# Mutational analysis of a nanobody designed against translation initiation factor 1A

The target is translation initiation factor 1A from Candidatus Marsarchaeota group 2.

Target sequence: MVEANTPSDKELRKPAEGELLGVIIQLVGYDRAKVRCSDYKVRVCRIPGRMKKKIWLRENDIVLVAPWDFQSDTRGDIVYKYEKDEVRKLKSLGIQLPE

Starting nanobody, numbered sequentially along the chain: QVQLVESGGGLVQAGGSLRLSCAASGNIDGVDSVGWYRQTPGSQRELVATIEMGPPSSAGNTNYVDSVKGRFTISGDNAKNTVYLQMSSLKPEDTAVYYCNLKILDTVTVKEYDYWGQGTQVTVSS

The two are predicted to dock like this:
Amino acid sequence: MVEANTPSDKELRKPAEGELLGVIIQLVGYDRAKVRCSDYKVRVCRIPGRMKKKIWLRENDIVLVAPWDFQSDTRGDIVYKYEKDEVRKLKSLGIQLPE
Amino acid sequence: QVQLVESGGGLVQAGGSLRLSCAASGNIDGVDSVGWYRQTPGSQRELVATIEMGPPSSAGNTNYVDSVKGRFTISGDNAKNTVYLQMSSLKPEDTAVYYCNLKILDTVTVKEYDYWGQGTQVTVSS
Repeated sequence: MVEANTPSDKELRKPAEGELLGVIIQLVGYDRAKVRCSDYKVRVCRIPGRMKKKIWLRENDIVLVAPWDFQSDTRGDIVYKYEKDEVRKLKSLGIQLPE
Repeated sequence: QVQLVESGGGLVQAGGSLRLSCAASGNIDGVDSVGWYRQTPGSQRELVATIEMGPPSSAGNTNYVDSVKGRFTISGDNAKNTVYLQMSSLKPEDTAVYYCNLKILDTVTVKEYDYWGQGTQVTVSS
């Protein structure tokens, strides 16, 4: 049995204005991680409490980062974690992932 | 290398209001949060209110201890490097020394530092 309209594929979360893709390079305590972002900057990023309770973050995870207004080059929040299938979709769309 | 100077404390009748100010000087580039604490003799320092830093979508999240909700308001003026505590409907149990606190993260070492002011006395008479 084939559904012509597959169960709704969740829309792939893309960076909103000001958000950056990033790769977690190190978990660093105090509920923070170092993230290398798509603008080639490394930020110490806060893991918000709501995310920490629901999601485990690991090194090499691909995330979205919202830079802070203050110290925007060195500070940010992690706002989304991409699962493996989502990372594949980003790649299939030609989006360059942070290394 | 950060200095905090509180002002605005004093003697006030129950039901009255005070506005505390905390002016920060020095390098505050790593600020994570600012807040107010209070302490009475013989007790541990108690959190009163905080503001957290962050990106535009979530910056300025505030937290209050239950006993002051609806009566106290924390706010900041980034242009003046100053944080305020507006205290209204004051009660005798609000009598304490009030301390300003700045939490700073050194992004190189990823270490947190607390900075404190000297405190300002608030006395609420019945």

All structures and changes in binding described here are predictions from a computational model of the interface, not measurements.

## 1. Positions 30 and 53

The first variant has tyrosine in place of Gly30 in the binder's CDR1 and glycine in place of Met53 in CDR2. Gly30 makes backbone hydrogen bonds to target Gln71 and Arg75, while Met53 lies against target Trp68 and bonds to Arg46 through its backbone.

The variant is a better predicted binder and becomes the parent. Tyr30 rests on target Val44 and Arg75, and Gly53 keeps the Arg46 bond. Binder Ile28 and Val31 gain backbone bonds to Gln71, although Leu105 leaves Arg75 and Glu112 loses its salt bridge to target Arg32. The added aromatic surface may help, but neither mutation is tested alone.

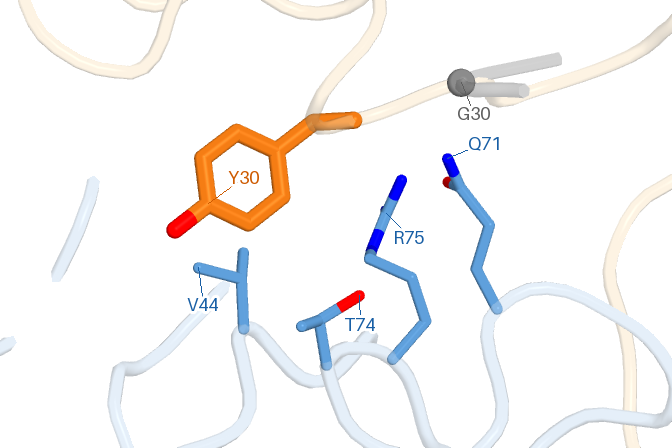
Tyrosine in place of Gly30 near Val44, Gln71 and Arg75, with the old side chain gray, the new one orange and target residues blue. Only one of the repeated predictions is pictured each time, with dashes for its possible hydrogen bonds; the discussion ignores those that don't recur across predictions.

## 2. Position 32

Leucine is tried in place of Asp32, the CDR1 residue that forms salt bridges with target Arg32 and Arg75. The predicted effect is strongly negative, and the model cannot place the binder reliably. Leucine is similar in size but uncharged, so the two arginines probably need an acidic partner.

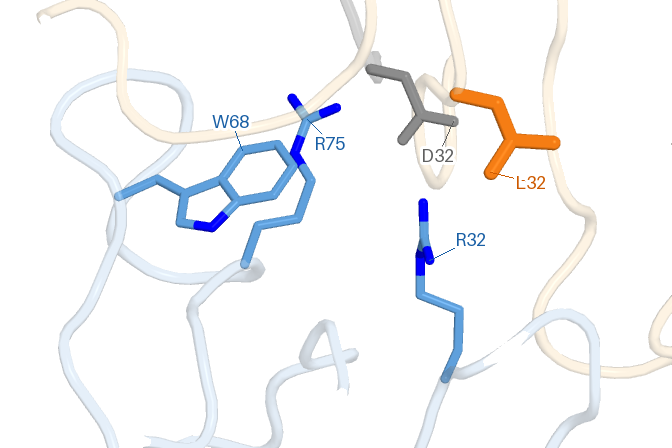
Leucine in place of Asp32, with target Arg32, Trp68 and Arg75.

## 3. Positions 54 and 110

This variant carries tyrosine in place of Gly54, whose backbone bonds to that of target Asp69, and glutamine in place of Val110, a CDR3 residue touching target Val28. It ranks far worse than the parent and has no dependable binding mode. Crowding in CDR2 or a weakened hydrophobic contact could be responsible.

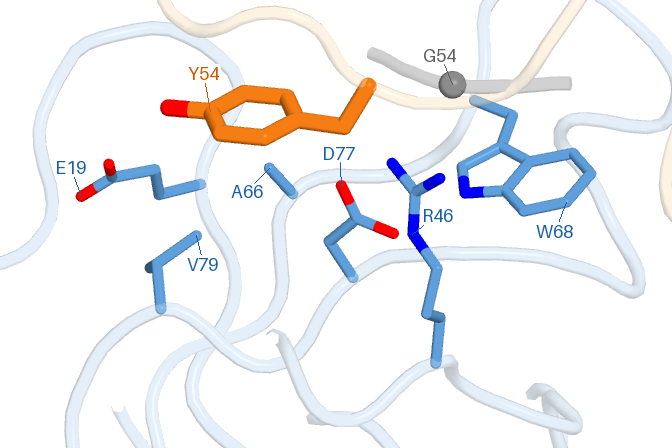
Tyrosine in place of Gly54, with target Arg46, Ala66, Trp68 and Asp77.

## 4. Positions 29 and 55

Serine in place of Asp29 accompanies glutamate in place of Pro55. The aspartate's backbone bonds to target Gln71, and the proline sits against target Ala66, Trp68 and Asp77. The result is a much poorer predicted binder of uncertain orientation. A carboxylate near Asp77 could be repelled, though the serine may also contribute.

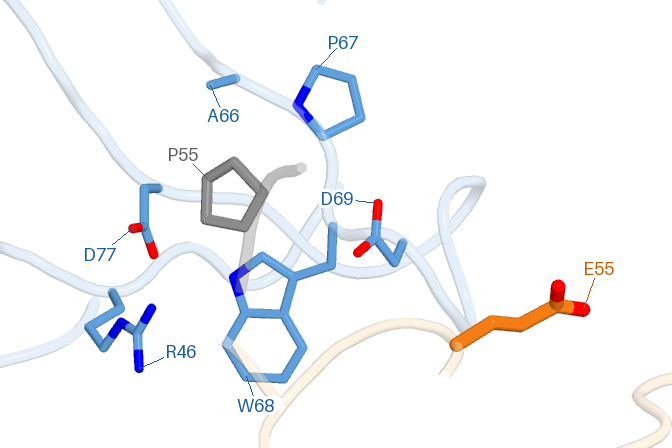
Glutamate in place of Pro55, laid onto the parent's pose, with target Ala66, Trp68 and Asp77.

## 5. Position 54

Alanine in place of Gly54 adds one methyl group beside the backbone bond to target Asp69. The variant ranks far worse, and no convincing complex emerges. Such sensitivity suggests that the loop needs either the close approach or the unusual backbone angles that glycine permits.

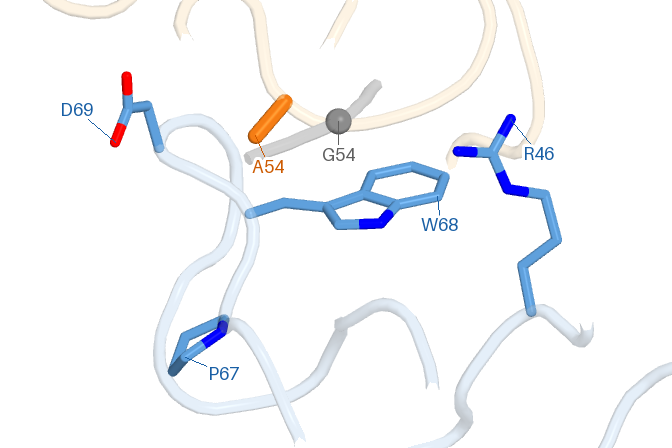
Alanine in place of Gly54, with target Arg46, Trp68 and Asp69.

## 6. Position 55

Here the only mutation is threonine in place of Pro55, which contacts target Ala66, Trp68 and Asp77. Its predicted effect is strongly negative, leaving the binder's placement uncertain. Proline probably both stiffens the loop and supplies a compact nonpolar surface for Trp68.

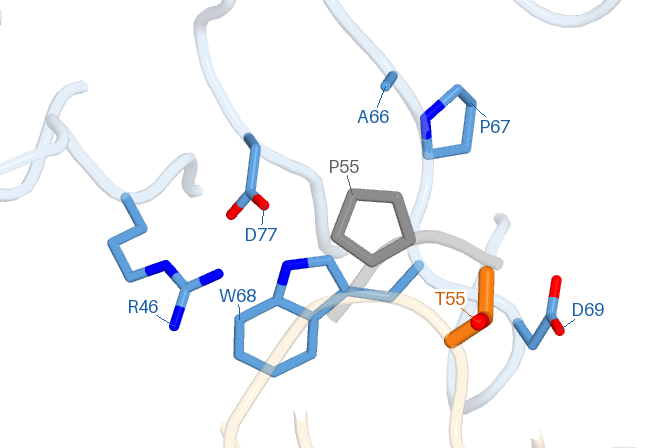
Threonine in place of Pro55, with target Ala66, Trp68 and Asp77.

## 7. Position 56

The neighbouring proline leans on target Asp69, and this variant has asparagine in place of Pro56. It is a far poorer predicted binder, without a reliable docking arrangement. Because the original contact is modest, loss of loop rigidity is a plausible cause.

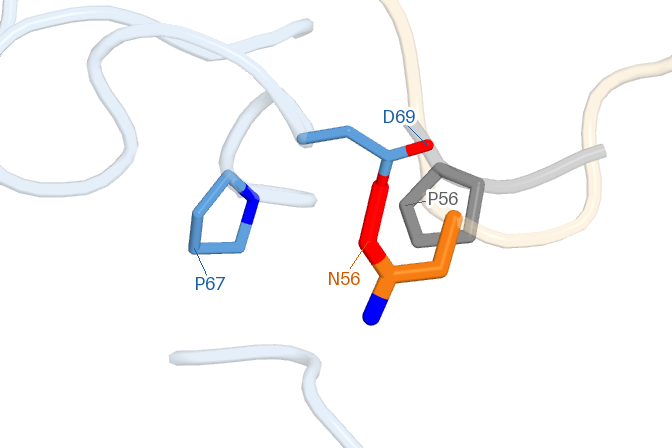
Asparagine in place of Pro56, with target Pro67 and Asp69.

## 8. Positions 28 and 107

Arginine in place of Ile28 is combined with serine in place of Thr107. Ile28 in CDR1 makes a backbone bond to target Gln71, whereas Thr107 in CDR3 only grazes target Val28 and Val44.

The pair ranks far worse. Arg28 merely brushes Gln71, and Ser107 has only faint contact with target Lys34. The lost backbone bond may matter, as may extra positive charge near an arginine-rich surface.

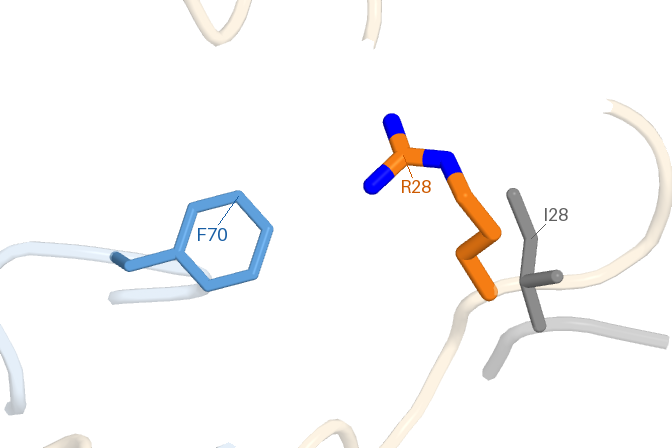
Arginine in place of Ile28, with target Phe70.

## 9. Positions 34 and 105

The next variant has isoleucine in place of Val34, a CDR1 residue with no stable target contact, and tryptophan in place of Leu105, which lies against target Arg32 from CDR3.

The predicted effect is positive, and both mutations are carried forward. Ile34 reaches target Phe70, and Trp105 stays on Arg32. Binder Tyr30 gains a backbone bond to target Arg75, while Val110 slips from Val28. An indole offers arginine a broad, electron-rich face, but the gain could come from either mutation.

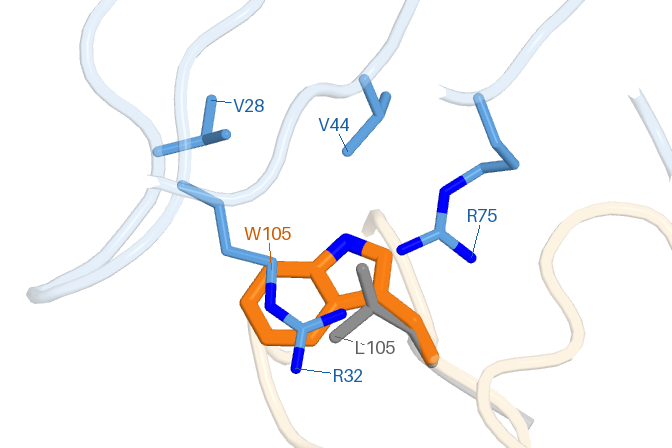
Tryptophan in place of Leu105, with target Val28, Arg32, Val44 and Arg75.

## 10. Positions 31 and 53

Isoleucine in place of Val31 is paired with valine in place of Gly53. Val31 touches target Phe70 and Gln71 and makes backbone bonds to Gln71 and Arg75; the backbone of Gly53 bonds to target Arg46.

This is a much poorer predicted binder. Ile31 keeps the bonds but no longer packs against Gln71, and Val53 trades the Arg46 bond for contact with target Trp68. Binder Pro55 leaves Trp68, and framework Asn61 loses its hydrogen bond to target Asp69, suggesting that added bulk displaces CDR2.

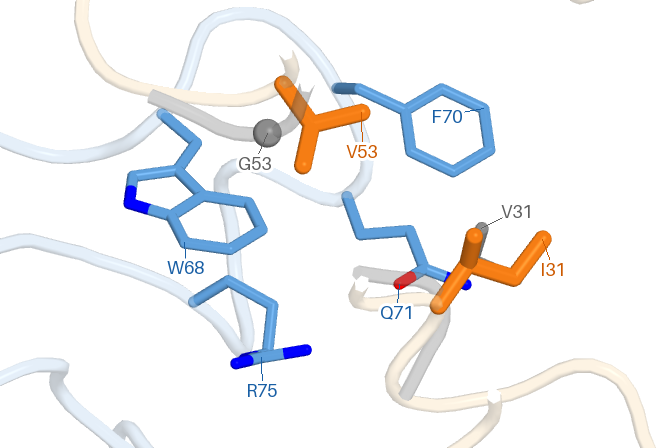
Isoleucine in place of Val31 and valine in place of Gly53, with target Trp68, Phe70, Gln71 and Arg75.

## 11. Positions 54 and 110

This variant has leucine in place of Gly54, the backbone partner of target Asp69, and glutamate in place of Val110, now only skimming target Val28 and Gly29.

It ranks far worse. Leu54 retains the backbone bond, while Glu110 meets Val28 and bonds to the Gly29 backbone, so the contacts do not explain the decline. The alanine result makes the loss of glycine a likely contributor.

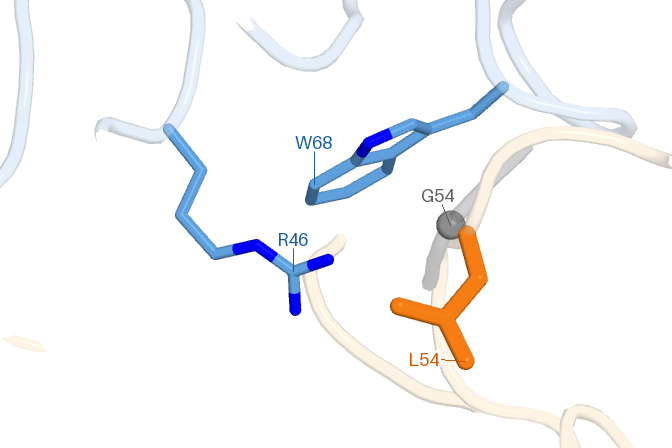
Leucine in place of Gly54, with target Arg46 and Trp68.

## 12. Position 53

Tryptophan is introduced in place of Gly53, whose backbone bonds to target Arg46. The predicted effect is strongly negative. Trp53 preserves that bond and covers target Trp68 and Phe70, but binder Asn61 loses its bond to target Asp69. Methionine, valine and tryptophan all reach Trp68, and all occur in designs ranking below their glycine counterparts, so a side chain here probably disturbs the loop's fit.

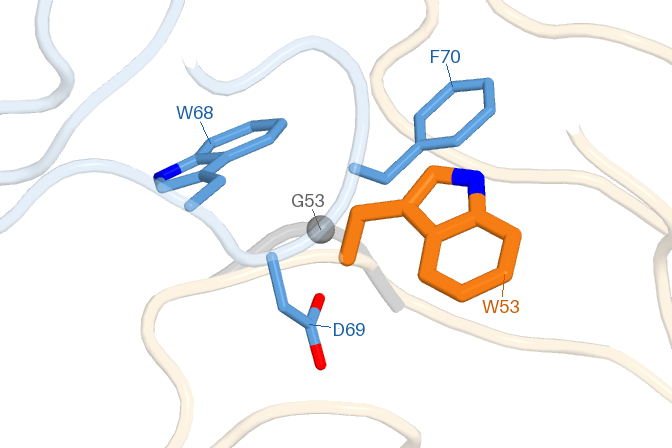
Tryptophan in place of Gly53, with target Trp68, Asp69 and Phe70.

## 13. Position 29

Glutamate in place of Asp29 lengthens a residue whose backbone bonds to target Gln71. The variant ranks about level with the parent, which is retained. The bond persists, as expected for a main-chain contact when the charge is also conserved.

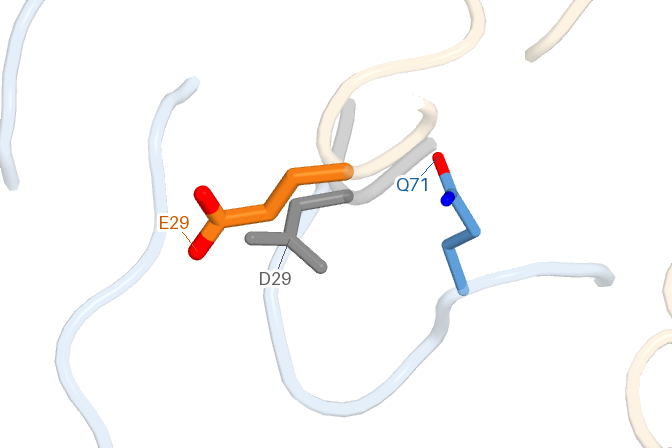
Glutamate in place of Asp29, with target Gln71.

## 14. Positions 30 and 105

Histidine in place of Tyr30 comes with serine in place of Trp105. The tyrosine covers target Val44 and Arg75 and bonds to the latter through its backbone; the tryptophan rests on target Arg32.

A far poorer predicted binder results. His30 keeps the Val44 contact and backbone bond but no longer packs against Arg75, and Ser105 hydrogen bonds to Arg32. Together these suggest that broad rings suit the arginines better than smaller polar groups.

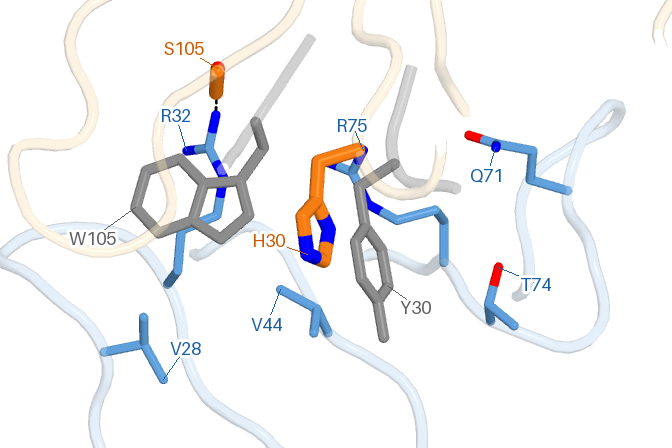
Histidine in place of Tyr30 and serine in place of Trp105, with target Arg32, Val44 and Arg75.

## 15. Position 54

Asparagine is placed at the backbone link to target Asp69, in place of Gly54. The variant ranks worse, although Asn54 keeps the link and adds a hydrogen bond to target Arg46. The penalty is milder than for other replacements here, perhaps because asparagine tolerates glycine-like backbone angles comparatively well.

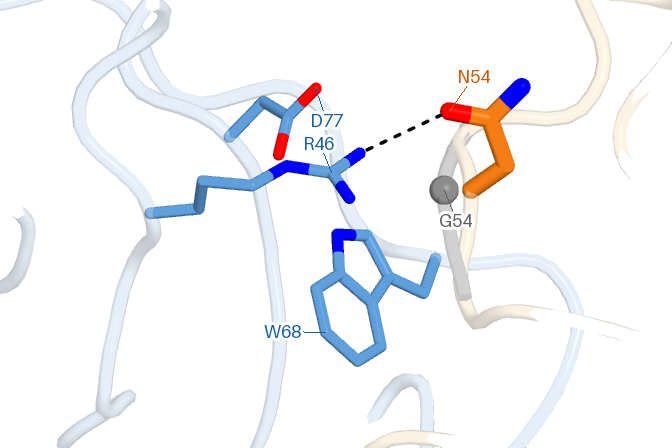
Asparagine in place of Gly54, with target Arg46, Trp68 and Asp77.

## 16. Position 110

This variant has tyrosine in place of Val110, which makes only slight contact with target Val28 and Gly29. It is a better predicted binder and becomes the parent. Tyr110 lies across both residues and hydrogen bonds to target Gln26. Its ring probably spans a gap that valine cannot, while offering a polar tip.

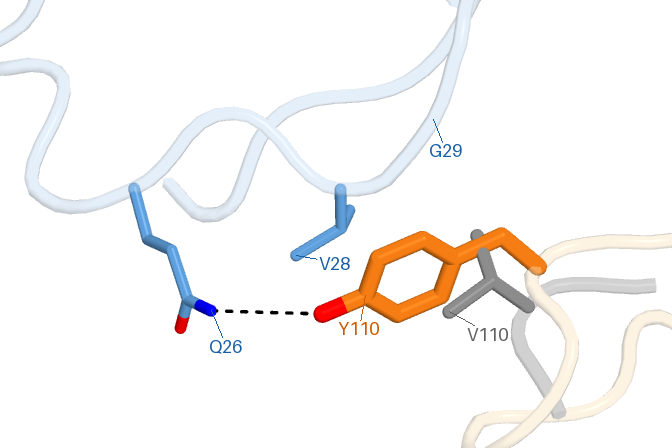
Tyrosine in place of Val110, with target Gln26, Val28 and Gly29.

## 17. Position 55

Phenylalanine in place of Pro55 enlarges the residue facing target Ala66, Trp68 and Asp77. The predicted effect is negative. Phe55 keeps only the Ala66 contact, and binder Asn61 loses its bond to target Asp69. Hydrophobicity alone apparently cannot replace proline's shape.

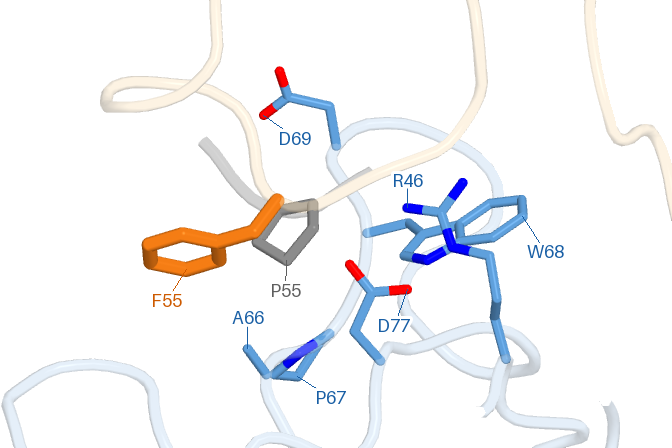
Phenylalanine in place of Pro55, with target Ala66, Trp68 and Asp77.

## 18. Positions 55 and 105

Asparagine in place of Pro55 joins phenylalanine in place of Trp105. In the parent, the proline contacts target Ala66, Trp68 and Asp77, and the tryptophan spans target Val28, Arg32 and Val44.

The variant ranks far worse. Asn55 hardly reaches target Asp69 and Asp77, and Phe105 loses Val28. Binder Ile51 leaves target Phe70 and Asn61 releases Asp69, despite new contacts from binder Asp29 to target Thr74 and binder Asn78 to Phe70. Earlier results implicate the lost proline, though the smaller ring may contribute.

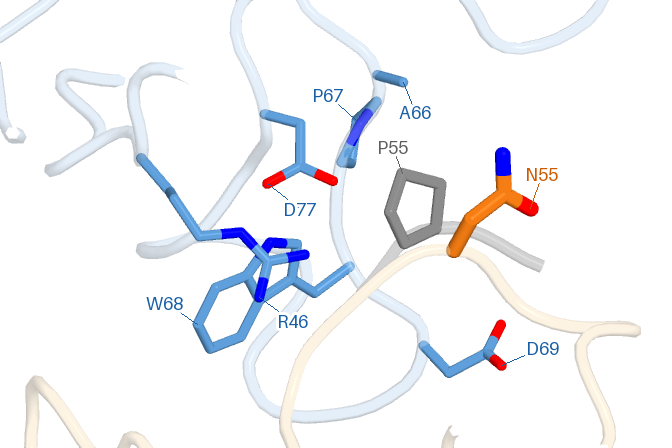
Asparagine in place of Pro55, with target Ala66, Trp68, Asp69 and Asp77.

## The resulting design and the target's preferences

The best design is variant 16, which carries Tyr30, Ile34, Gly53, Trp105 and Tyr110. It is a far better predicted binder than the starting nanobody, and its interface is modelled with confidence.

Final sequence: QVQLVESGGGLVQAGGSLRLSCAASGNIDYVDSIGWYRQTPGSQRELVATIEGGPPSSAGNTNYVDSVKGRFTISGDNAKNTVYLQMSSLKPEDTAVYYCNLKIWDTVTYKEYDYWGQGTQVTVSS

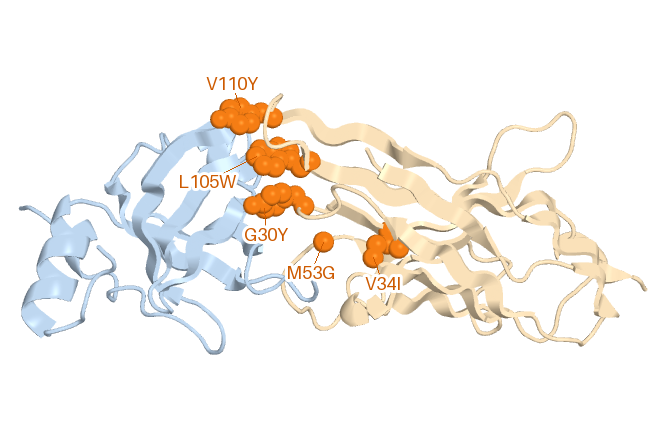
The final complex, with the target pale blue, the binder pale orange and side chains that differ from the start as orange spheres.

Against the target's strands, the predictions favor an acid and large aromatic side chains. Binder Asp32 pairs with target Arg32 and Arg75, Tyr30 covers Val44 and Arg75, Trp105 spans Val28, Arg32 and Val44, and Tyr110 reaches Gln26, Val28 and Gly29. Only the last of these aromatic gains is isolated by a single mutation.

Around the target's loop from Trp68 to Gln71, they favor backbone bonds and compact residues. Binder Ile28, Asp29 and Val31 bond to Gln71 through the main chain, Val31 and Ile51 contact Phe70, and Asn61 bonds to Asp69. CDR2 fares best with Gly53, Gly54, Pro55 and Pro56, fitted against target Arg46, Ala66, Trp68, Asp69 and Asp77.

The changes to avoid, on these predictions, are removing the charge at binder position 32, adding side chains at 53 or 54, replacing either proline, and shrinking the rings at 30 and 105 together.